Scientist: This site on a HEAT repeat protein from the PVC group mixes nonpolar patches with acidic and basic side chains, across both helices and loops. How can a 66-residue minibinder cover the greasy parts while satisfying the charges beside them?

The target sequence is MPERKSVTAAELMAELEADPEWVARREAKERESEEHRKVCAADQLGLVREIRDAGYDVDSVWDLVNNSPHPVLERRFLGEYPDAYPILVQHLSVPHRKEIREGLIRALTVKDGGPEVESTLLECFYAETDEKMRWVIANALRTAMPYHRRKKHPEIKAALNP

The starting binder is MAVPVDPGRRLPEERLRRVLEILIESLNQNNPDDLARKLRDFTPEERAAVIAVERARRGPDYPLRR

Folding the sequences together gives this model.
């Protein structure tokens, strides 16, 4: 039976930082992440400005997504954002990177969006060909579309259980 | 709200390494639910210990919320 080693988190980090191969791998991942964040920031610059003008202090559309206290993450924005819904809906018709489009859909995963949110997500669902994005939209429809209307669309349930 | 971190607490190395690996792999992810799901099977103590060291290493400006 291999011996189980217990360490402090600081001891683990010191051991890893002494390994040049691990450090190089970590630094490469950090550079990749920073480049990706810059590309996404540029893509959503106008969107974020509109959301801020509506009164919501965010750096990204993703700051609206599941914005309640999180066991691991610190949240930048907490609370409801109903005045952003028309902005988010409009931006589903604007060319965006897939990461920002996903953020829009997840931020529209709300019960209080009304007919505009529901109908827009439904149109997006039937137009979407990517299996992963179809799942994201179907998941949003589970929240945004009441069961009695959603049951008329068996494709939505099928997309959640491929 | 946050679990108290005891910096001298000794925890299983393989679990702390796995938490750290998940946090580093999540640097490219926007969706907070993916991170929460991947860390579901770890104790709040294991998660908090690694997060505290990562924040200390990266400084006060390193956000885990992205």
């Amino acid at each position: 039976m291999p011996e189980r080693k217990s360490v402090t988190a600081a001891e683990l980090m010191a051991e890893l930082e002494a390994d040049p191969e691990w450090v190089a791998r970590r630094e490469a991942k950090e550079r990749e992440s920073e480049e990706h964040r810059k590309v996404c920031a540029a893509d959503q610059l106008g969107l974020v400005r509109e959301i801020r003008d509506a009164g919501y202090d965010v750096d990204s559309v993703w700051d609206l997504v599941n914005n309640s206290p999180h066991p691991v993450l610190e949240r930048r924005f907490l609370g409801e954002y109903p005045d952003a819904y028309p902005i988010l809906v409009q931006h589903l018709s604007v060319p965006h990177r897939k990461e920002i489009r996903e953020g829009l859909i997840r931020a529209l995963t709300v019960k209080d969006g009304g007919p505009e949110v529901e109908s827009t997500l439904l149109e997006c669902f039937y137009a979407e060909t990517d299996e992963k994005m179809r799942w994201v939209i179907a998941n949003a429809l589970r929240t945004a579309m009441p069961y009695h209307r959603r049951k008329k669309h068996p494709e939505i349930k099928a997309a959640l259980n491929p | 709200m946050a679990v108290p971190v005891d910096p001298g607490r000794r925890l299983p190395e393989e679990r702390l390494r796995r938490v750290l690996e998940i946090l580093i792999e999540s640097l490219n992810q926007n969706n907070p639910d993916d991170l929460a799901r991947k860390l579901r099977d770890f104790t709040p103590e294991e998660r908090a210990a690694v997060i505290a060291v990562e924040r200390a290493r990266r400084g006060p400006d390193y956000p885990l919320r992205r």

Colleague: We can follow mutations to the binder, comparing each round with the working design, the best so far. Every structure and outcome here is a computer prediction, with nothing measured at the bench.

Scientist: Does R to I at position 10 reduce binding?

Colleague: Yes, it reduces predicted binding. In this binder loop, arginine forms a salt bridge with target E11 and a hydrogen bond to the backbone of target S6. Isoleucine still rests against target S6 and V7 but can make neither polar interaction, which probably explains the loss. Arginine stays.

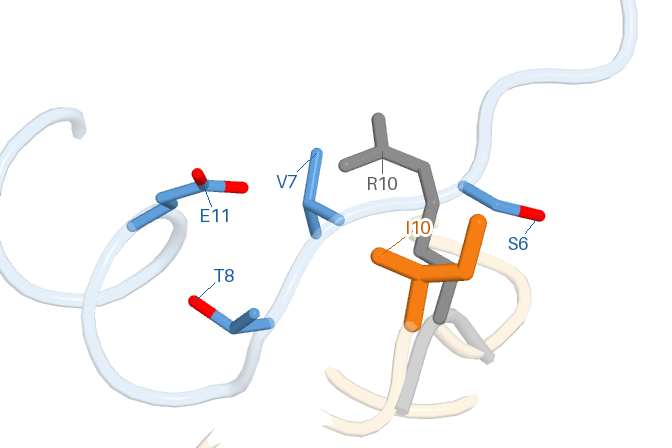
R to I at position 10 beside target S6, V7 and E11, with the old side chain gray, the new one orange and target residues blue. Only one of the repeated predictions is pictured each time, with dashes for its possible hydrogen bonds; the description keeps to bonds found in a majority of the models.

Scientist: With L to M at position 16 and R to S at position 65, is the variant a stronger binder?

Colleague: No, it is predicted to be far weaker. Methionine, in helix 1, settles against target V7 and A9, which leucine only grazes. Serine removes a positive loop charge near target R76. Both look harmless, though binder R17 loses touch with target L12. The contacts leave so large a drop unexplained, and neither mutation is kept.

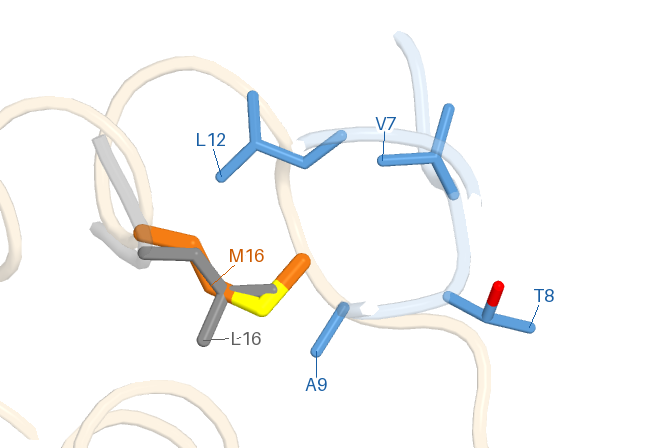
L to M at position 16, with target V7, A9 and L12.

Scientist: Do L to A at position 27 and R to V at position 47 strengthen the binder's hold?

Colleague: Yes, they strengthen it in the model, and both enter the working design. Alanine in helix 2 gives up leucine's contact with target E30 and the backbone hydrogen bond to target S33. Valine in helix 4 nestles against target V72, which arginine hardly reaches, and binder V3 joins that patch. A better nonpolar fit is plausible, but the credit belongs to the pair.

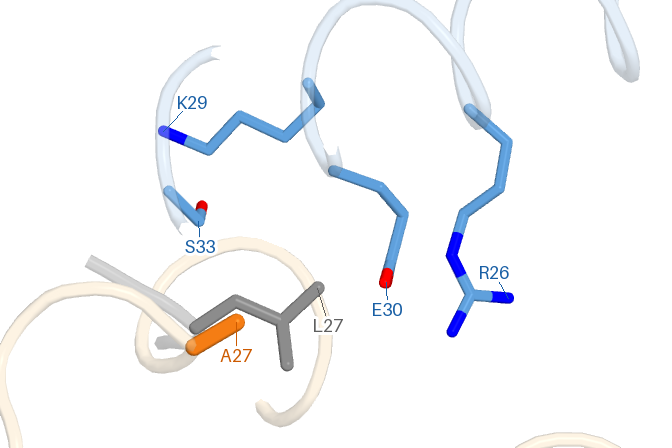
L to A at position 27, with target E30 and S33.

Scientist: How does D to N at position 33 change affinity?

Colleague: It probably raises it, by the prediction, so asparagine is carried forward. At the start of helix 3, aspartate hydrogen-bonds to target N66. Asparagine instead bonds to target N67 and the backbone of S68. Its neutral amide both donates and accepts hydrogen bonds, which may suit this loop better than a carboxylate.

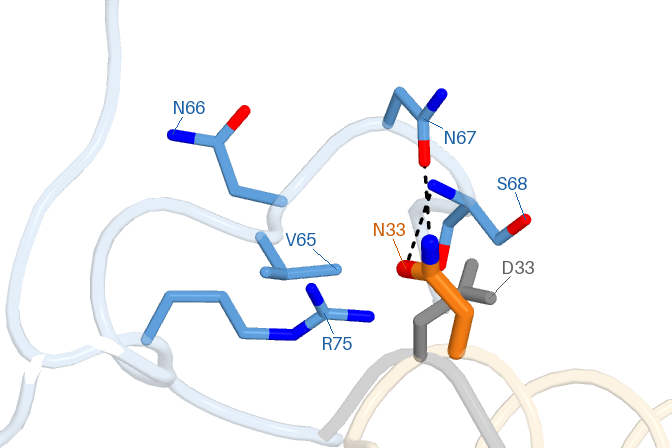
D to N at position 33, with target N66, N67 and S68.

Scientist: Is binding lower or higher after L to F at position 16 and A to T at position 49?

Colleague: Predicted binding is much lower, so both are dropped. Phenylalanine lies more fully against target V7, T8 and A9, while threonine in helix 4 just brushes target A9, as alanine does. Elsewhere, binder R17 loses its salt bridge to target E15, and binder N33 its bond to target N67. The added bulk may disturb the fit, though either mutation could be responsible.

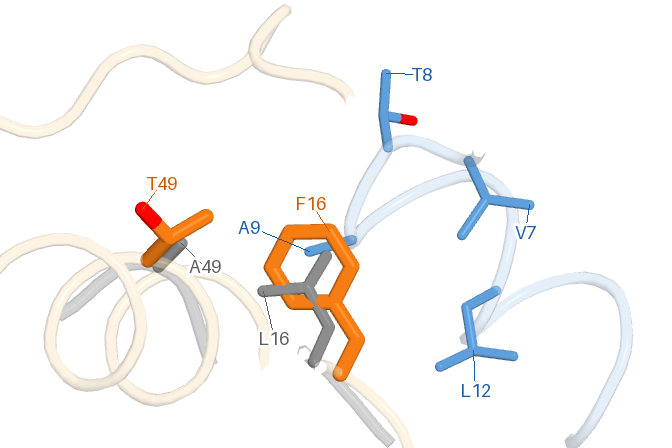
L to F at position 16 and A to T at position 49, with target V7, T8 and A9.

Scientist: Are E to K at position 13 and E to D at position 25 favourable for binding?

Colleague: Yes, the pair is predicted to be favourable and joins the working design. In helix 1, glutamate 13 sits near the like charge of target E15. Lysine makes a salt bridge there, touches target L12 and keeps the backbone bond to target K5. Loop residue 25 loses a faint contact with target K29. Turning repulsion into attraction is an appealing explanation, although lysine is never tested alone.

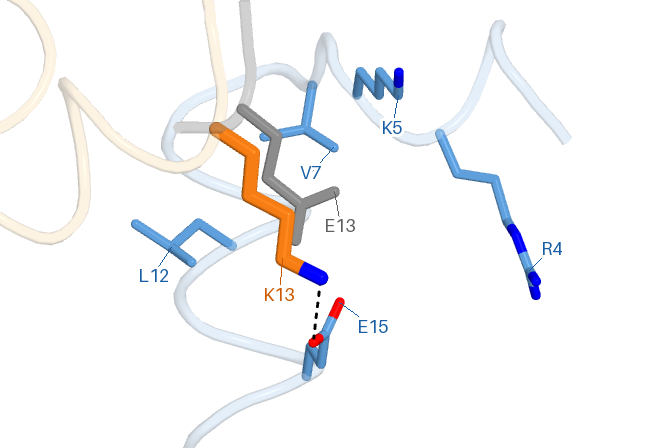
E to K at position 13, with target K5, L12 and E15.

Scientist: Do V to N at position 3 and R to V at position 55 reduce binding?

Colleague: Yes, computed binding falls, and both are discarded. Valine in the binder's opening loop covers target V72, and arginine in helix 4 pairs with target E74. Neither replacement holds a steady contact, and binder M1 also leaves target V72. Losing nonpolar cover, the charge pair or both could account for it.

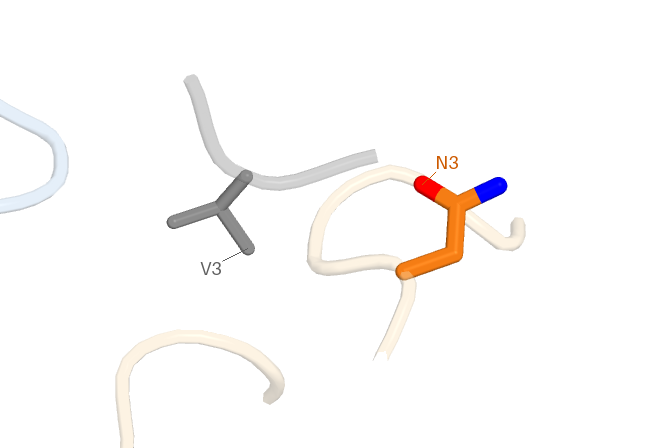
V to N at position 3, with the old binder laid onto the new pose and no target residue near enough to draw.

Scientist: Do L to N at position 11 and N to D at position 33 give a stronger binder?

Colleague: No, a far weaker one in the model, so neither stays. Loop residue 11 loses its backbone bond to target V7, and the binder shifts position. In the working design, N33 now hydrogen-bonds to target N67 and R75. Aspartate gains a salt bridge with R75 and a backbone bond to target N66, but abandons N67. That fits the earlier preference for asparagine, though position 11 may contribute.

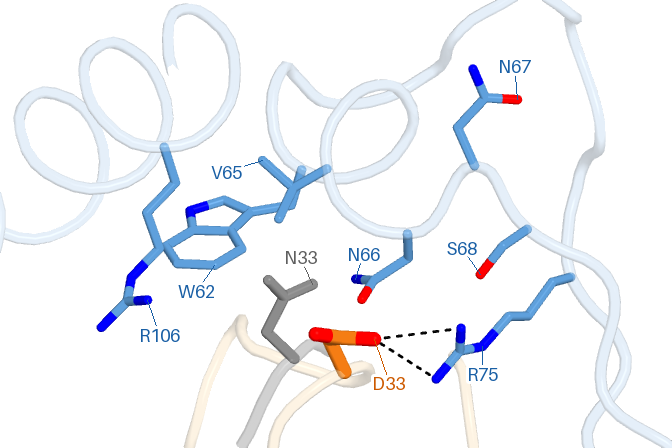
N to D at position 33, with target N66, N67 and R75.

Scientist: Do R to E at position 40 and A to G at position 48 strengthen the hold?

Colleague: No, modelled binding gets much weaker, and both are rejected. Arginine in helix 3 hydrogen-bonds to target S68, whereas glutamate finds no lasting partner. Glycine removes the methyl group that meets target V72, and its flexibility may loosen helix 4. Their effects cannot be separated here.

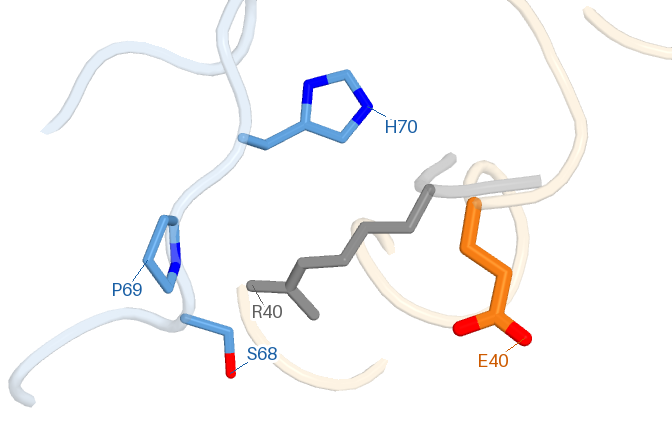
R to E at position 40, with target S68, P69 and H70.

Scientist: How does V to L at position 53 change affinity?

Colleague: It probably lowers it, according to the model, so valine remains. From helix 4, valine fits against target A9 and M13. Leucine touches these and target A10 too, but binder S26 loses target H36, and binder N31 loses target E102. The longer side chain may nudge the binder away from partners elsewhere.

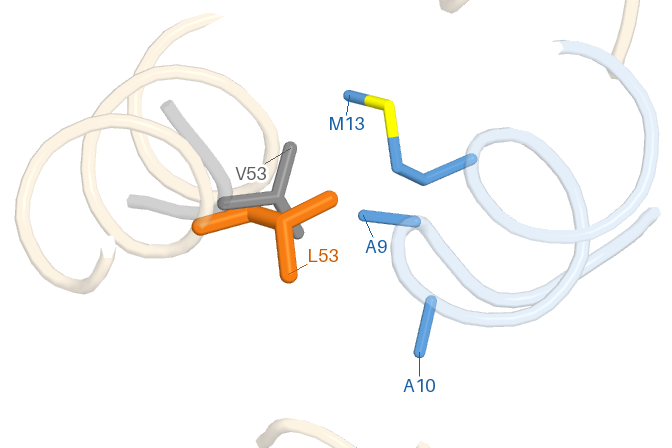
V to L at position 53, with target A9, A10 and M13.

Scientist: Is binding lower or higher after L to Q at position 64?

Colleague: Lower, as predicted, so leucine is retained. In the binder's tail it only skims target E74 and R75. Glutamine hydrogen-bonds to the backbone of target V72 and E74, yet binder V3 leaves V72 and binder S26 leaves target H36. The new bonds may not repay those losses or the cost of stripping water from an amide.

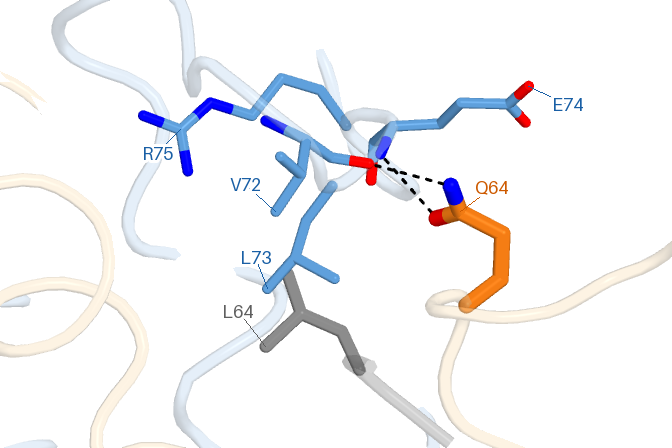
L to Q at position 64, with target V72, L73 and E74.

Scientist: Is E to D at position 54 favourable?

Colleague: No, it is computed to be unfavourable, and glutamate stays. Both acids form a salt bridge from helix 4 to target R26, and aspartate also touches target M13. However, binder M1 lets go of target V72 and E74. Keeping the bridge with a shorter side chain may require a costly adjustment.

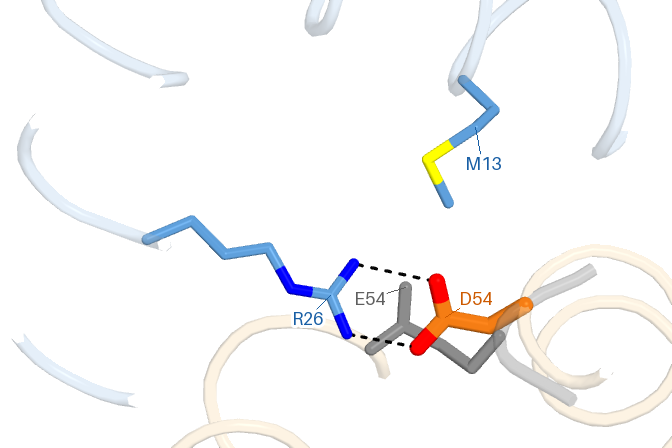
E to D at position 54, with target M13 and R26.

Scientist: Does A to F at position 36 reduce binding?

Colleague: Yes, the predicted reduction is large, so alanine remains. It sits in helix 3, lightly touching the target loop around S68 and H70. Phenylalanine presses against target H70, L73 and R75, while binder S26 loses target S33 and H36. The ring probably acts as a wedge in a space suited to something small.

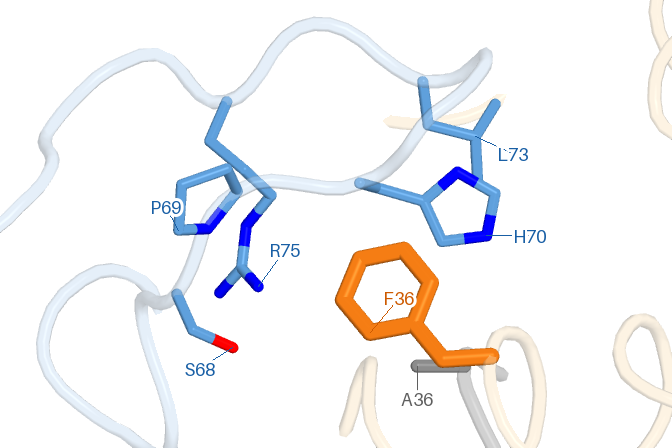
A to F at position 36, with target S68, H70, L73 and R75.

Scientist: With N to W at position 33 and L to P at position 39, is the variant stronger?

Colleague: No, it is expected to bind far more weakly, and neither is adopted. Tryptophan lies against target H70, L73 and R75 but forfeits asparagine's hydrogen bonds to target N67 and R75. Proline loses leucine's contact with target H70 and L73 and, lacking a backbone NH, may distort helix 3. Either could be damaging.

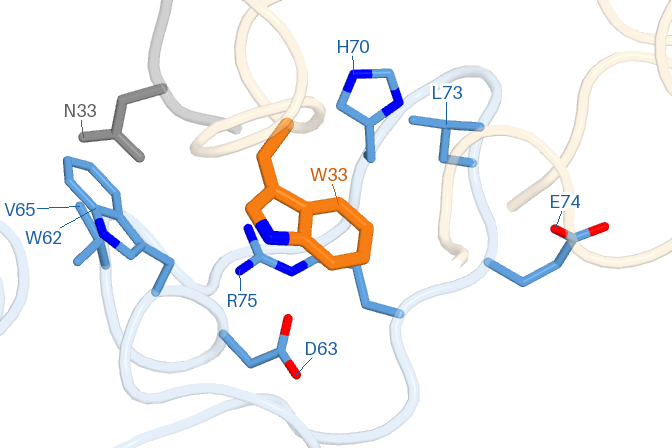
N to W at position 33, with the old binder laid onto the new pose, beside target W62, H70, L73 and R75.

Scientist: Does V to Y at position 50 strengthen the hold?

Colleague: No, predicted binding weakens sharply, so valine stays. It barely reaches target A9 from helix 4. Tyrosine extends to target M13 and hydrogen-bonds to target R26, but binder S26 loses target H36, and binder L39 loses target H70. Again, bulk seems to gain local contacts at the expense of the overall fit.

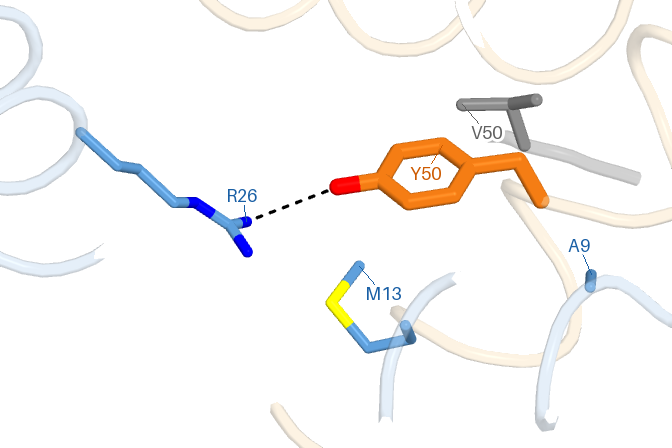
V to Y at position 50, with target A9, M13 and R26.

Scientist: How does R to K at position 40 change affinity?

Colleague: The prediction leaves it about unchanged, and the working design keeps arginine. Lysine loses the hydrogen bond to target S68 and only brushes target H70, so that bond appears dispensable. Positive charge might matter, but the earlier glutamate comes with another mutation and cannot settle it.

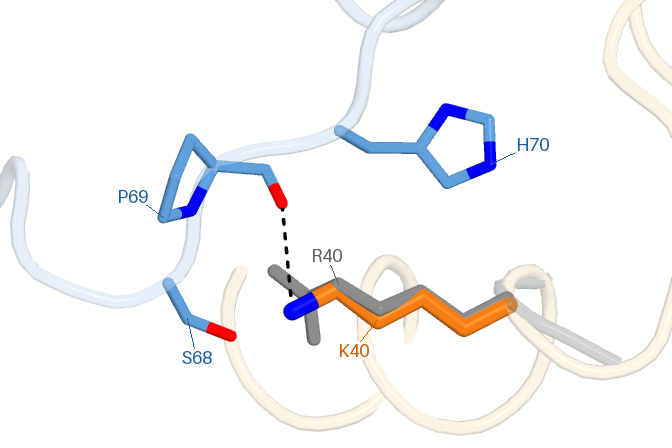
R to K at position 40, with target S68 and H70.

Scientist: Is binding lower or higher after R to D at position 58 and L to A at position 64?

Colleague: Lower in the model, so both are set aside. Arginine in helix 4 forms a salt bridge with target E27 and leans on target E30, despite the nearby positive charge of target R26. Aspartate makes no steady contact, perhaps repelled by those glutamates. Alanine also loses leucine's light touch on target E74 and R75, so the cause may be shared.

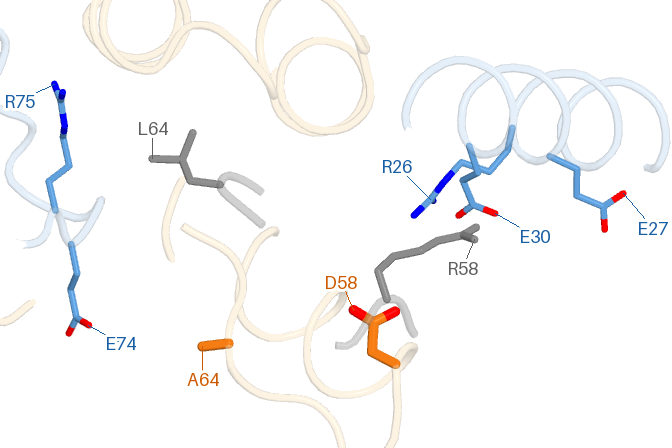
R to D at position 58 and L to A at position 64, with target R26, E27, E30, E74 and R75.

Scientist: Is R to H at position 58 favourable?

Colleague: No, the prediction is unfavourable, and arginine stays. Histidine hydrogen-bonds to target R26, but is shorter and mostly neutral, and the bridge to target E27 disappears. Together with the aspartate result, this suggests a preference for a long, positive side chain here.

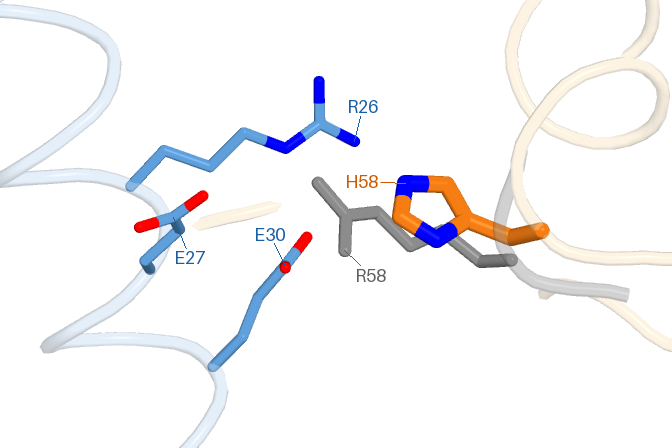
R to H at position 58, with target R26, E27 and E30.

Scientist: Do L to A at position 16 and P to Q at position 32 reduce binding?

Colleague: Yes, they reduce modelled binding, and neither is kept. Alanine only grazes target V7 and L12. At the start of helix 3, glutamine trades proline's contact with target W62 for a backbone bond to target N66. Losing a rigid ring against tryptophan may hurt. Every replacement at 16 accompanies a decline, but always with another mutation, so leucine's own role remains uncertain.

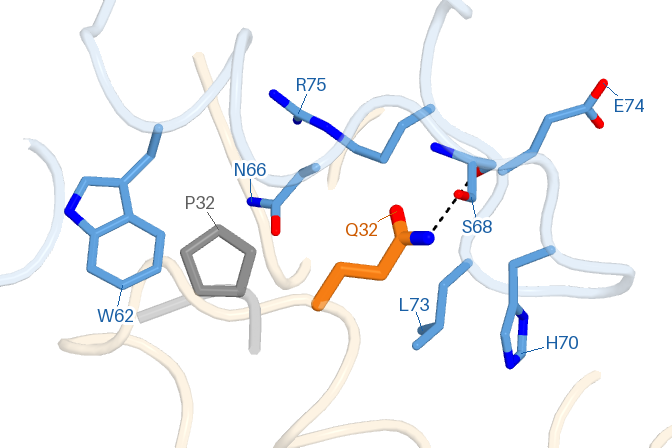
P to Q at position 32, with target W62, N66 and R75.

Scientist: Which design comes out best overall?

Colleague: The working design from round six, predicted to bind far better than the start, with a confidently modelled interface. It carries E to K at position 13, E to D at 25, L to A at 27, D to N at 33 and R to V at 47.

Its sequence is MAVPVDPGRRLPKERLRRVLEILIDSANQNNPNDLARKLRDFTPEEVAAVIAVERARRGPDYPLRR

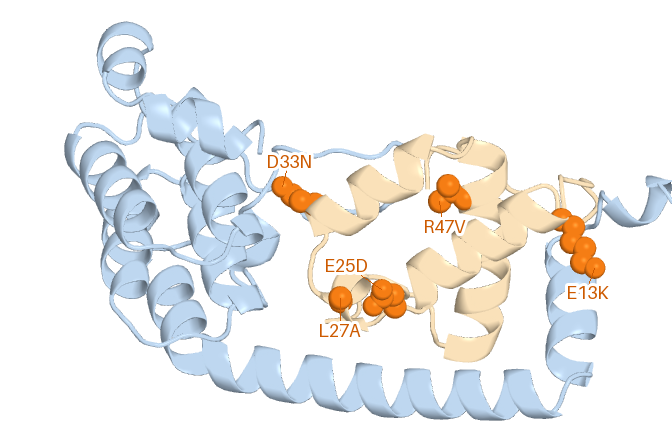
The final complex, with the target pale blue, the binder pale orange and side chains that differ from the start as orange spheres.

Scientist: So what does this target want from a binder?

Colleague: The predictions favour arginine at binder position 10 for target E11, full-length glutamate at 54 for target R26, and arginine at 58 for target E27. Position 33 is best served by a neutral amide facing the target loop around N67 and S68.

With less certainty, since the evidence comes from paired mutations, they favour lysine at 13 near target E15, arginine at 55 near target E74, and proline at 32 against target W62. The same goes for nonpolar binder residues V3, L39, V47 and A48 around target H70, V72 and L73.

They favour keeping alanine at 36, valine at 50 and 53, and leucine at 64, while 40 accepts arginine or lysine. The things to avoid are removing the charge pairs and forcing in larger side chains, whose new contacts repeatedly come with losses elsewhere in the modelled interface.